# Shaping an antibody against holo-[acyl-carrier-protein] synthase

The target is holo-[acyl-carrier-protein] synthase from Egibacter rhizosphaerae, a type of enzyme that attaches a phosphopantetheine arm to acyl carrier protein. The site is a largely helical surface with adjoining loops.

Target sequence: MVGVGVDAIEIVRVRLALARTPSLVERLWTAAEGVHCTAPDGDLRVGSLATRFAAKEAVAKALGSGFHGFGFTDVEVVANADGKPEVVLHAGAAARAEEEGIARVHLSLSRTRDLALAQAVAVGAPR

Starting antibody Fv: VH: QVQLQQPGAELVKPGASVKLSCKASGYDIEDHAMHWVKQRPGHGLEWIGEILSELSYINYNEKIQKKATLTADKSSSTAFMQLSSLTSEDSAVYYCAREDDDPYLGVWGAGTTVTVSS VL: DILLTQSPAILSVSPGERVSFSCRASQSVKNYLHWYQQRTNGSPRLLIKYVSTSFSGIPSRFSGSGSGTDFTLSINSVESEDIANYYCQQTRGRKSTFGSGTKLEIK

In silico complex, binder last:
Amino acid sequence: MVGVGVDAIEIVRVRLALARTPSLVERLWTAAEGVHCTAPDGDLRVGSLATRFAAKEAVAKALGSGFHGFGFTDVEVVANADGKPEVVLHAGAAARAEEEGIARVHLSLSRTRDLALAQAVAVGAPR
Amino acid sequence: QVQLQQPGAELVKPGASVKLSCKASGYDIEDHAMHWVKQRPGHGLEWIGEILSELSYINYNEKIQKKATLTADKSSSTAFMQLSSLTSEDSAVYYCAREDDDPYLGVWGAGTTVTVSS
Amino acid sequence: DILLTQSPAILSVSPGERVSFSCRASQSVKNYLHWYQQRTNGSPRLLIKYVSTSFSGIPSRFSGSGSGTDFTLSINSVESEDIANYYCQQTRGRKSTFGSGTKLEIK
């Protein structure tokens, strides 16, 4: 185990920020994340955006640097074939993981009605 | 009326730190991102970074990371930028500017002139 | 980094002439391109947002056009108060950047 990060955010804070500044969707989430978190009628799934926000923060903490040298869209939450959330690192985030000897980042997401939580565990290559 | 007030000048010594202030009025400082922009004499504009307190979100220009630290204080309605380990290359005018509904900058402070001199 | 190159560095024109400022991006910024004016000893002032939308209080002689990588700011009849530096800014990327600037002079 190389690092661990945890983050929580109130879903209402994300909702208010997005209502005020809609451009944040493109600035803090990837295009794929935005599509995934948008209902067919165009309404944003704010709870899903909030868990991904928390995930990005948790991953940045697990990498040991926070968001230095890379941004929020360099940490992408995707669903695997079973619908389980996984992390894809891009650009500076991927470079940071390589520098730290990190082979994988495991992710767990949870939320209540009011709170989005994420935990990230960065691990090195097995022996 | 949205206004941003900055002190006019700061004279500082090489190697020191300075904390620049930007006092906001006419809105809640947590609700809009505050940006900081550097302009050296005879040069163009250089974006330093932004802070959005609502989400505890800070985004820095990677070329100047570790030089600047952005904070904001709701109770005093003031955004701050601390510049550390000052050199002559840091002598410049520093503007704060508020992001409107989107990331363009509709309201600017008058700028603080930082002079780094022994 | 998305580089914005403005040309020329200096424009020198007579009052009443039409002038155009060029801004070219190293990659597409879609319509996330904005224009600012900065008079000597003044703060930057937003003129045009999103390529062509005039900001509040800006004289109608200022207009913008372009898309993707090539953008133009125009003044259809230059006045002496328009002596300033003009900057483009892109806000599509994670890191916002400004163009190199064009200085407008009056002959």

Nothing here is measured: both the structures and the outcomes are computed predictions. Antibody residues are labelled heavy or light and numbered sequentially along each chain, while unlabelled residues belong to the target. Each trial makes several swaps in the parent sequence, the best design so far.

## Trial 1

With heavy E54Q, E99Y and D102Y, predicted affinity is far lower. In the parent sequence, heavy E54 makes a backbone hydrogen bond to target R13, heavy E99 forms a salt bridge with R27, and heavy D102 grazes S23. The variant has no reliable pose, but removing acids beside an arginine-rich surface is a plausible cost.

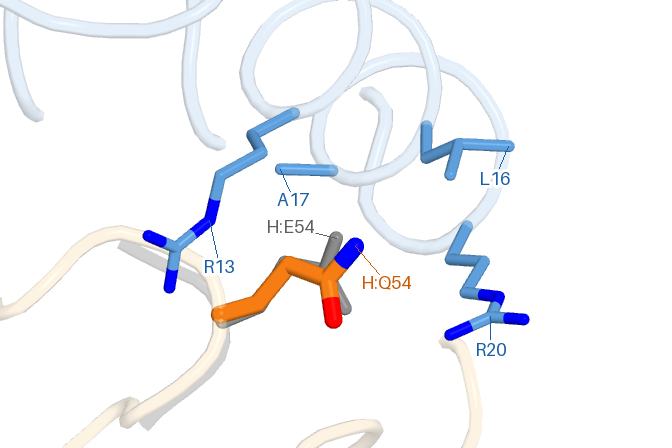
Heavy E54Q near R13 and R20, with the old side chain gray, the new one orange and target residues blue. In every panel, a dashed line is a polar contact in that particular model; the text goes by what most predictions agree on, which may be fewer bonds.

## Trial 2

Heavy D31T, L55W and S56W are strongly disfavored by the calculation. Originally, heavy D31 pairs with R20, heavy L55 nestles among R13, V14, A17 and F53, and heavy S56 skims R13 and E57. The new placement is uncertain; adjacent tryptophans may be too bulky, and threonine cannot keep the salt bridge.

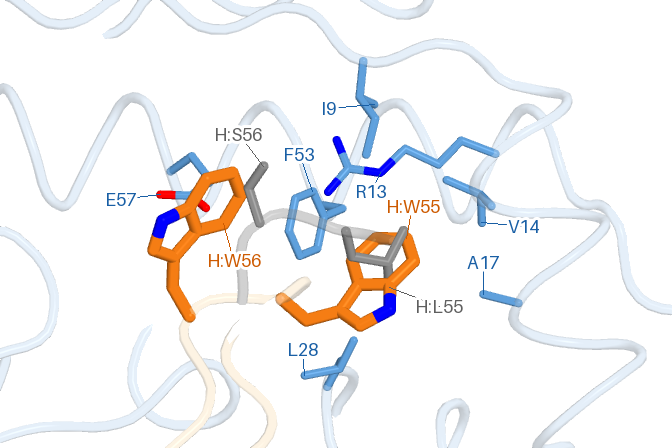
Heavy L55W and S56W with target R13, V14, F53 and E57.

## Trial 3

The variant with heavy L55I and Y57S is predicted to bind worse. Isoleucine keeps the leucine's partners and adds I9. Serine touches F53 but gives up the tyrosine's packing against L28 and F72, and heavy Q65 loses its hydrogen bond to G69. Removing a ring from this hydrophobic patch is a likely cause.

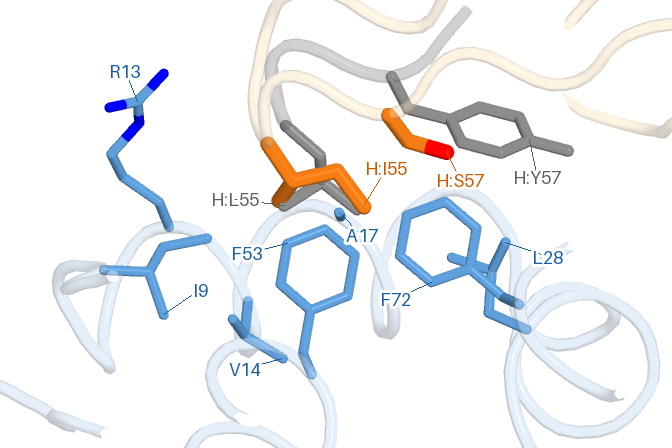
Heavy L55I and Y57S with target I9, L28, F53 and F72.

## Trial 4

Heavy L55Y and P103G, with light R94H, give much lower predicted affinity. Beforehand, heavy L55 fills its largely nonpolar niche, heavy P103 brushes S23 and R27, and light R94 rests on G71. No dependable pose emerges. Tyrosine may crowd the niche, while glycine may loosen the heavy CDR3 loop.

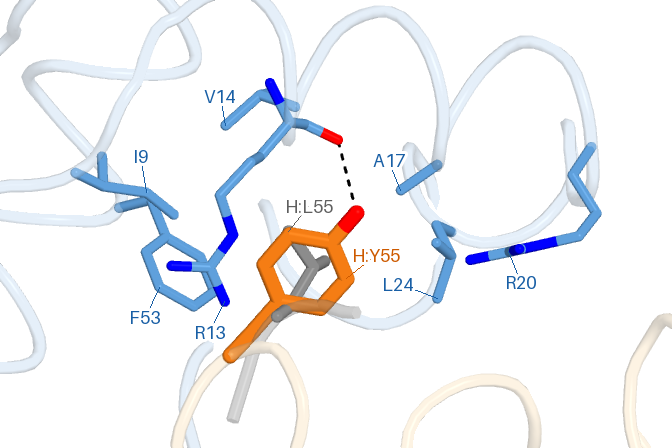
Heavy L55Y with target V14, A17 and F53.

## Trial 5

After heavy H32Y and Y104R plus light T53S, predicted affinity is higher. Heavy H32, in CDR1, only just reaches R20, whereas tyrosine lies against it, a common arrangement for an aromatic ring and an arginine. Heavy P103 also settles against R27, though heavy Q65 loses its bond to G69. The other swapped positions make no lasting contact before or after, but could help indirectly. This becomes the parent sequence.

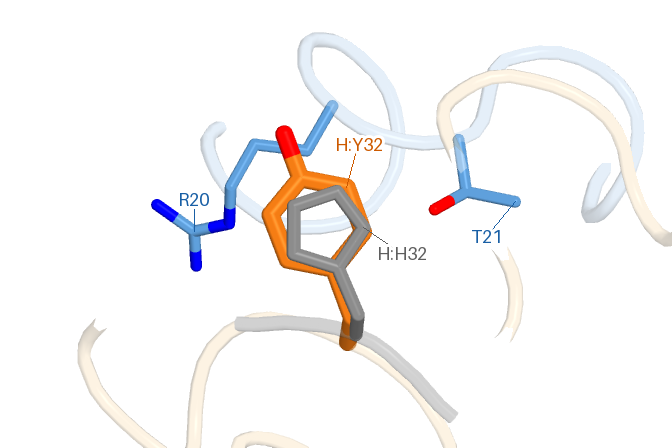
Heavy H32Y with target R20 and T21.

## Trial 6

Combining heavy L55I with Y57E yields a design predicted to bind far worse. It cannot be placed with confidence. Isoleucine preserved the heavy L55 contacts in trial 3, so suspicion falls on glutamate, which puts a charge where heavy Y57 covered the hydrophobic L28 and F72.

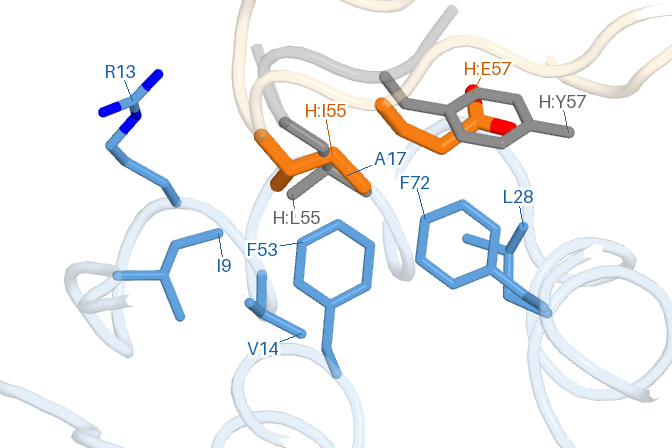
Heavy L55I and Y57E with target L28, F53 and F72.

## Trial 7

Heavy E50L and L52V with light Y32W are heavily disfavored by the calculation. In the parent sequence, heavy E50 forms a salt bridge with R27, heavy L52 leans on L24, and light Y32 hydrogen-bonds to E26. The new contacts are unresolved, but losing both the acid and the hydroxyl could leave charged target residues less well partnered.

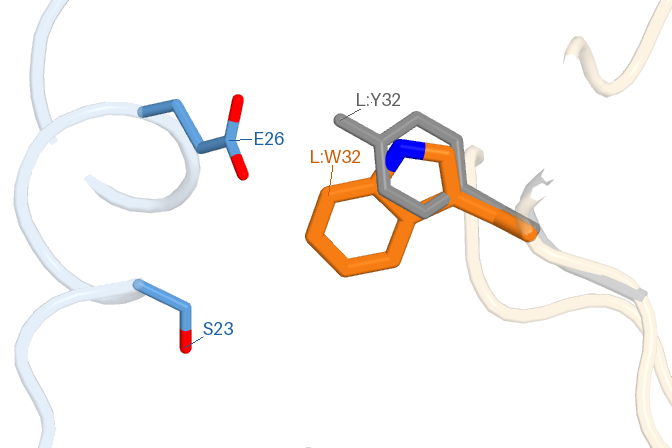
Light Y32W, laid onto the earlier design's pose, with target S23 and E26.

## Trial 8

With heavy A33P, E54L and S56G, the antibody is predicted to bind better. Heavy E54 had been touching R13 and pairing with R20. Leucine trades that salt bridge for packing along R13, L16 and A17, plus a backbone hydrogen bond to R13, suggesting that this helix face suits a nonpolar partner.

Heavy P33 now grazes T21, heavy G56 skims E57 as the serine did, and heavy L52 leaves L24. All three swaps carry forward.

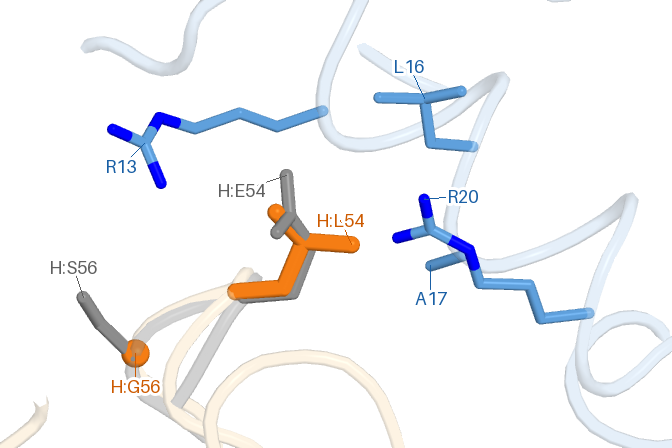
Heavy E54L and S56G with target R13, L16, A17 and R20.

## Trial 9

Heavy E50P and L55F lower predicted affinity sharply. Proline loses the salt bridge to R27. Phenylalanine leaves R13 and reaches I9, L24 and L28, while neighboring heavy L54 loses its hydrogen bond and its hold on L16 and A17. The larger ring may shift heavy CDR2, gaining contacts at its neighbor's expense.

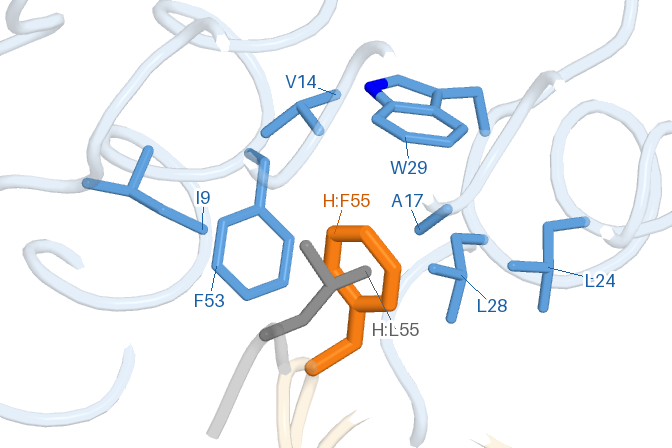
Heavy L55F with target I9, L24, L28 and F53.

## Trial 10

The heavy P33Y, L54W and G56Y variant is predicted to bind much worse. The original residues sit by T21, along the R13 helix and near E57, respectively. There is no trustworthy new pose to inspect, though so much added aromatic bulk may not fit.

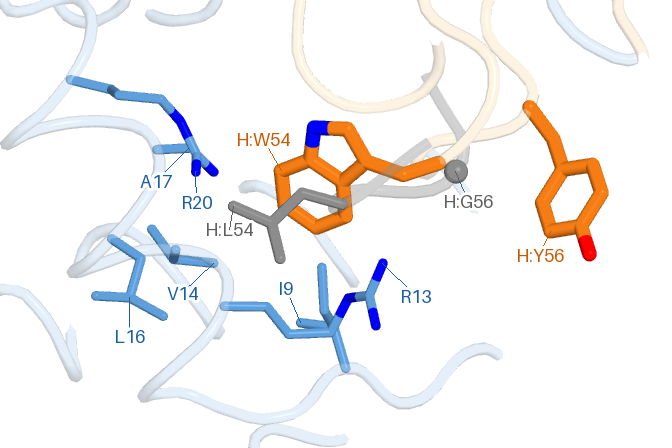
Heavy L54W and G56Y with target I9, R13, L16 and A17.

## Trial 11

Heavy P103A and light Y32K are favored by the calculation. In light CDR1, lysine replaces a hydrogen bond to E26 with a salt bridge. Heavy A103 brushes R27, where the proline by now had no stable contact. Heavy P33 and D101 close on T21, and heavy D101 gains a hydrogen bond to the S23 backbone, while light R94 draws back from F70 and G71. Charge pairing and a less constrained heavy CDR3 may both contribute. Both swaps join the parent sequence.

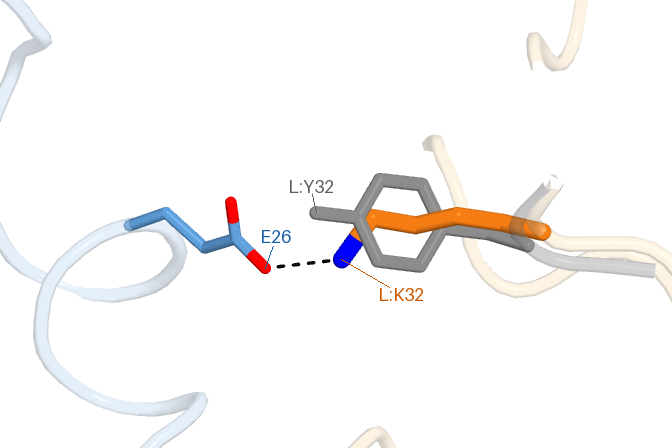
Light Y32K with target E26.

## Trial 12

For heavy L55A and D101T with light K32R, predicted affinity is far lower. Arginine keeps the E26 salt bridge, pointing toward the heavy swaps. Alanine scarcely reaches the niche that leucine filled, and threonine loses the aspartate's contacts with T21 and S23. Heavy Y32, P33 and L54 lose packing too.

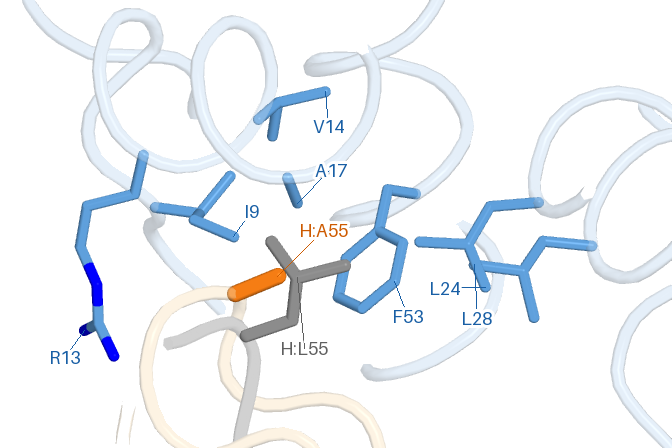
Heavy L55A with target R13, V14, A17 and F53.

## Trial 13

Heavy P33Y and G56Y, this time with heavy L54 intact, are strongly disfavored by the calculation. Heavy Y33 meets L24 and R27 instead of T21. Heavy Y56, replacing a glycine that hardly touched the target, lies against I9 and hydrogen-bonds to R13. However, heavy D101 loses T21 and S23, so the rings may be levering heavy CDR3 away.

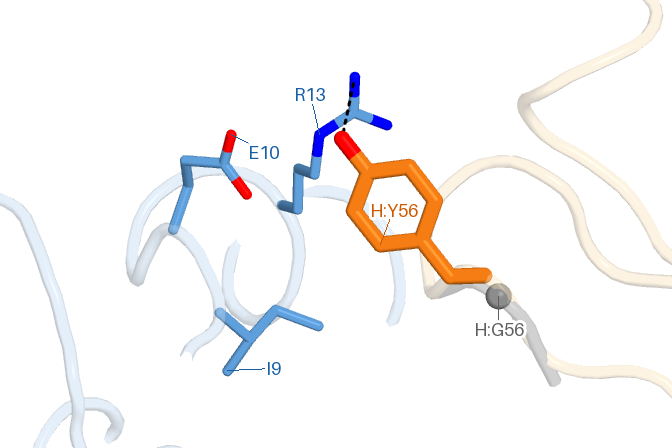
Heavy G56Y with target I9, E10 and R13.

## Trial 14

With heavy E30D and A103D plus light R94H, the design is predicted to bind worse. Heavy D30 loses a faint contact with R13, heavy D103 stays marginal, and light H94 sits more firmly on G71. These small shifts explain little. The cost may lie nearby, where heavy P33 and D101 leave T21 and the hydrogen bond from heavy D101 to the S23 backbone breaks.

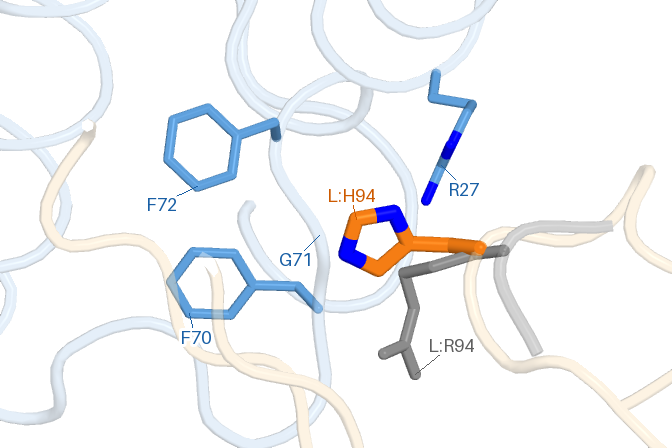
Light R94H with target F70, G71 and F72.

## Trial 15

Heavy Y32H, L54F and E99T bring lower predicted affinity. Histidine has only a faint contact with R20, phenylalanine keeps R13 and L16 but misses A17, and threonine drops the salt bridge to R27. Heavy D101 also releases T21 and S23, and heavy E62 approaches the like-charged target D74. Any of these could contribute.

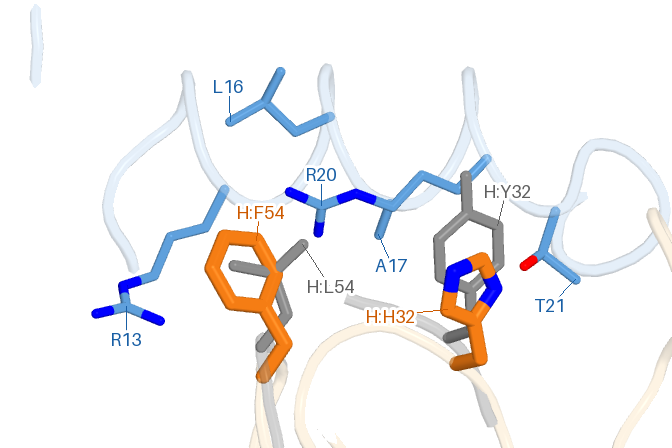
Heavy L54F and Y32H with target R13, L16, A17 and R20.

## Trial 16

Heavy D31E and D101N with light R94N leave predicted affinity about the same. Glutamate keeps the R20 salt bridge and adds L16. Heavy N101 loses T21 but retains the hydrogen bonds to S23, suggesting that these matter more than charge here. Light N94 gives up only glancing contacts with F70 and G71. The parent sequence stays unchanged.

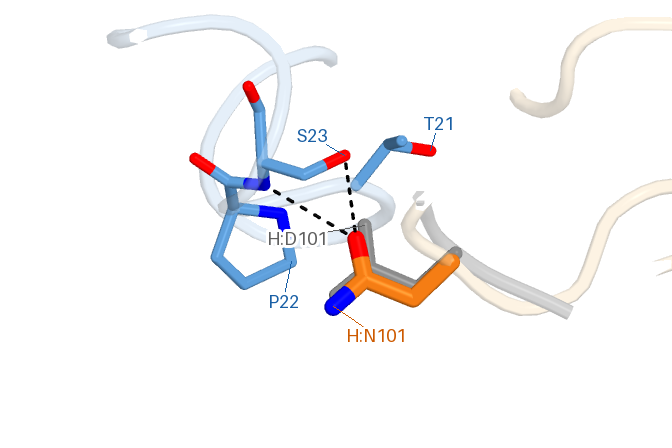
Heavy D101N with target T21, P22 and S23.

## Trial 17

Carrying heavy P33Y, L54P and E99I, the antibody is predicted to bind far worse. The replaced residues engaged T21, the R13 helix and R27, respectively. The new arrangement is uncertain, but proline may distort heavy CDR2, and isoleucine cannot form a salt bridge.

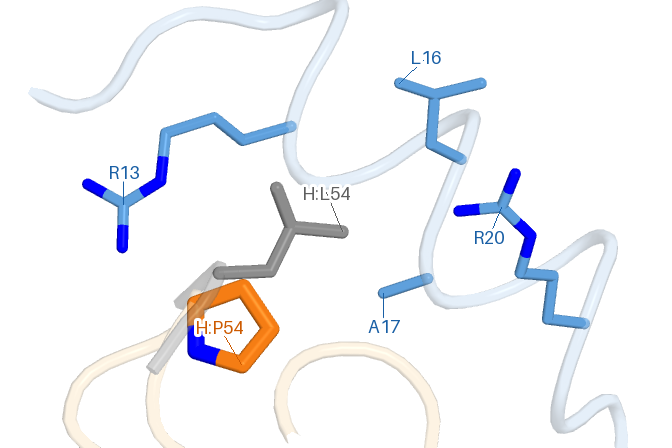
Heavy L54P with target R13, L16 and A17.

## What this target wants

The best design comes from trial 11 and is predicted to bind far better than the start, with a confidently modelled interface. It carries heavy H32Y, A33P, E54L, S56G, P103A and Y104R, plus light Y32K and T53S.

Final sequence: VH: QVQLQQPGAELVKPGASVKLSCKASGYDIEDYPMHWVKQRPGHGLEWIGEILSLLGYINYNEKIQKKATLTADKSSSTAFMQLSSLTSEDSAVYYCAREDDDARLGVWGAGTTVTVSS VL: DILLTQSPAILSVSPGERVSFSCRASQSVKNKLHWYQQRTNGSPRLLIKYVSSSFSGIPSRFSGSGSGTDFTLSINSVESEDIANYYCQQTRGRKSTFGSGTKLEIK

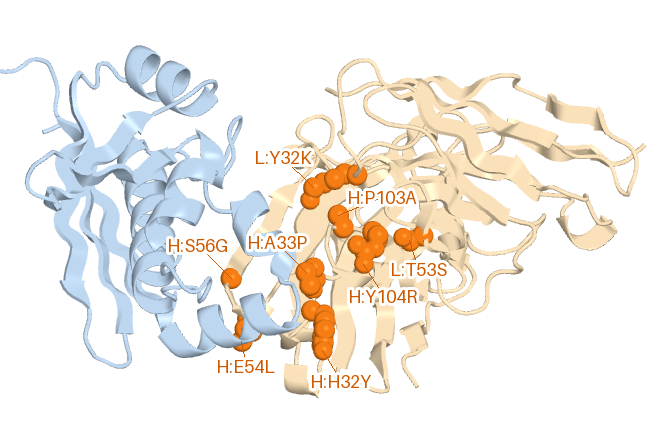
The final complex, with the target pale blue, the antibody pale orange and side chains that differ from the start as orange spheres.

Because the swaps come in groups, preferences at individual positions are inferences. The predictions favor a hydrophobic center in heavy CDR2: heavy L54 along R13, L16 and A17, heavy L55 against V14, A17 and F53, and the ring of heavy Y57 over L28 and F72.

Around it, they favor complementary charges, with an acid at heavy 31 for R20, glutamates at heavy 50 and 99 for R27, and lysine at light 32 for E26. Heavy Y32 against R20, a compact heavy P33 against T21, and aspartate or asparagine at heavy 101 to hydrogen-bond with S23 round out the interface.

The calculation disfavors every tested design that replaces heavy L55 or Y57, removes an acid facing R27, or puts a large aromatic at heavy 33 or 56. Extra packing appears to be a poor trade when it pulls heavy L54 off its helix or heavy D101 away from S23.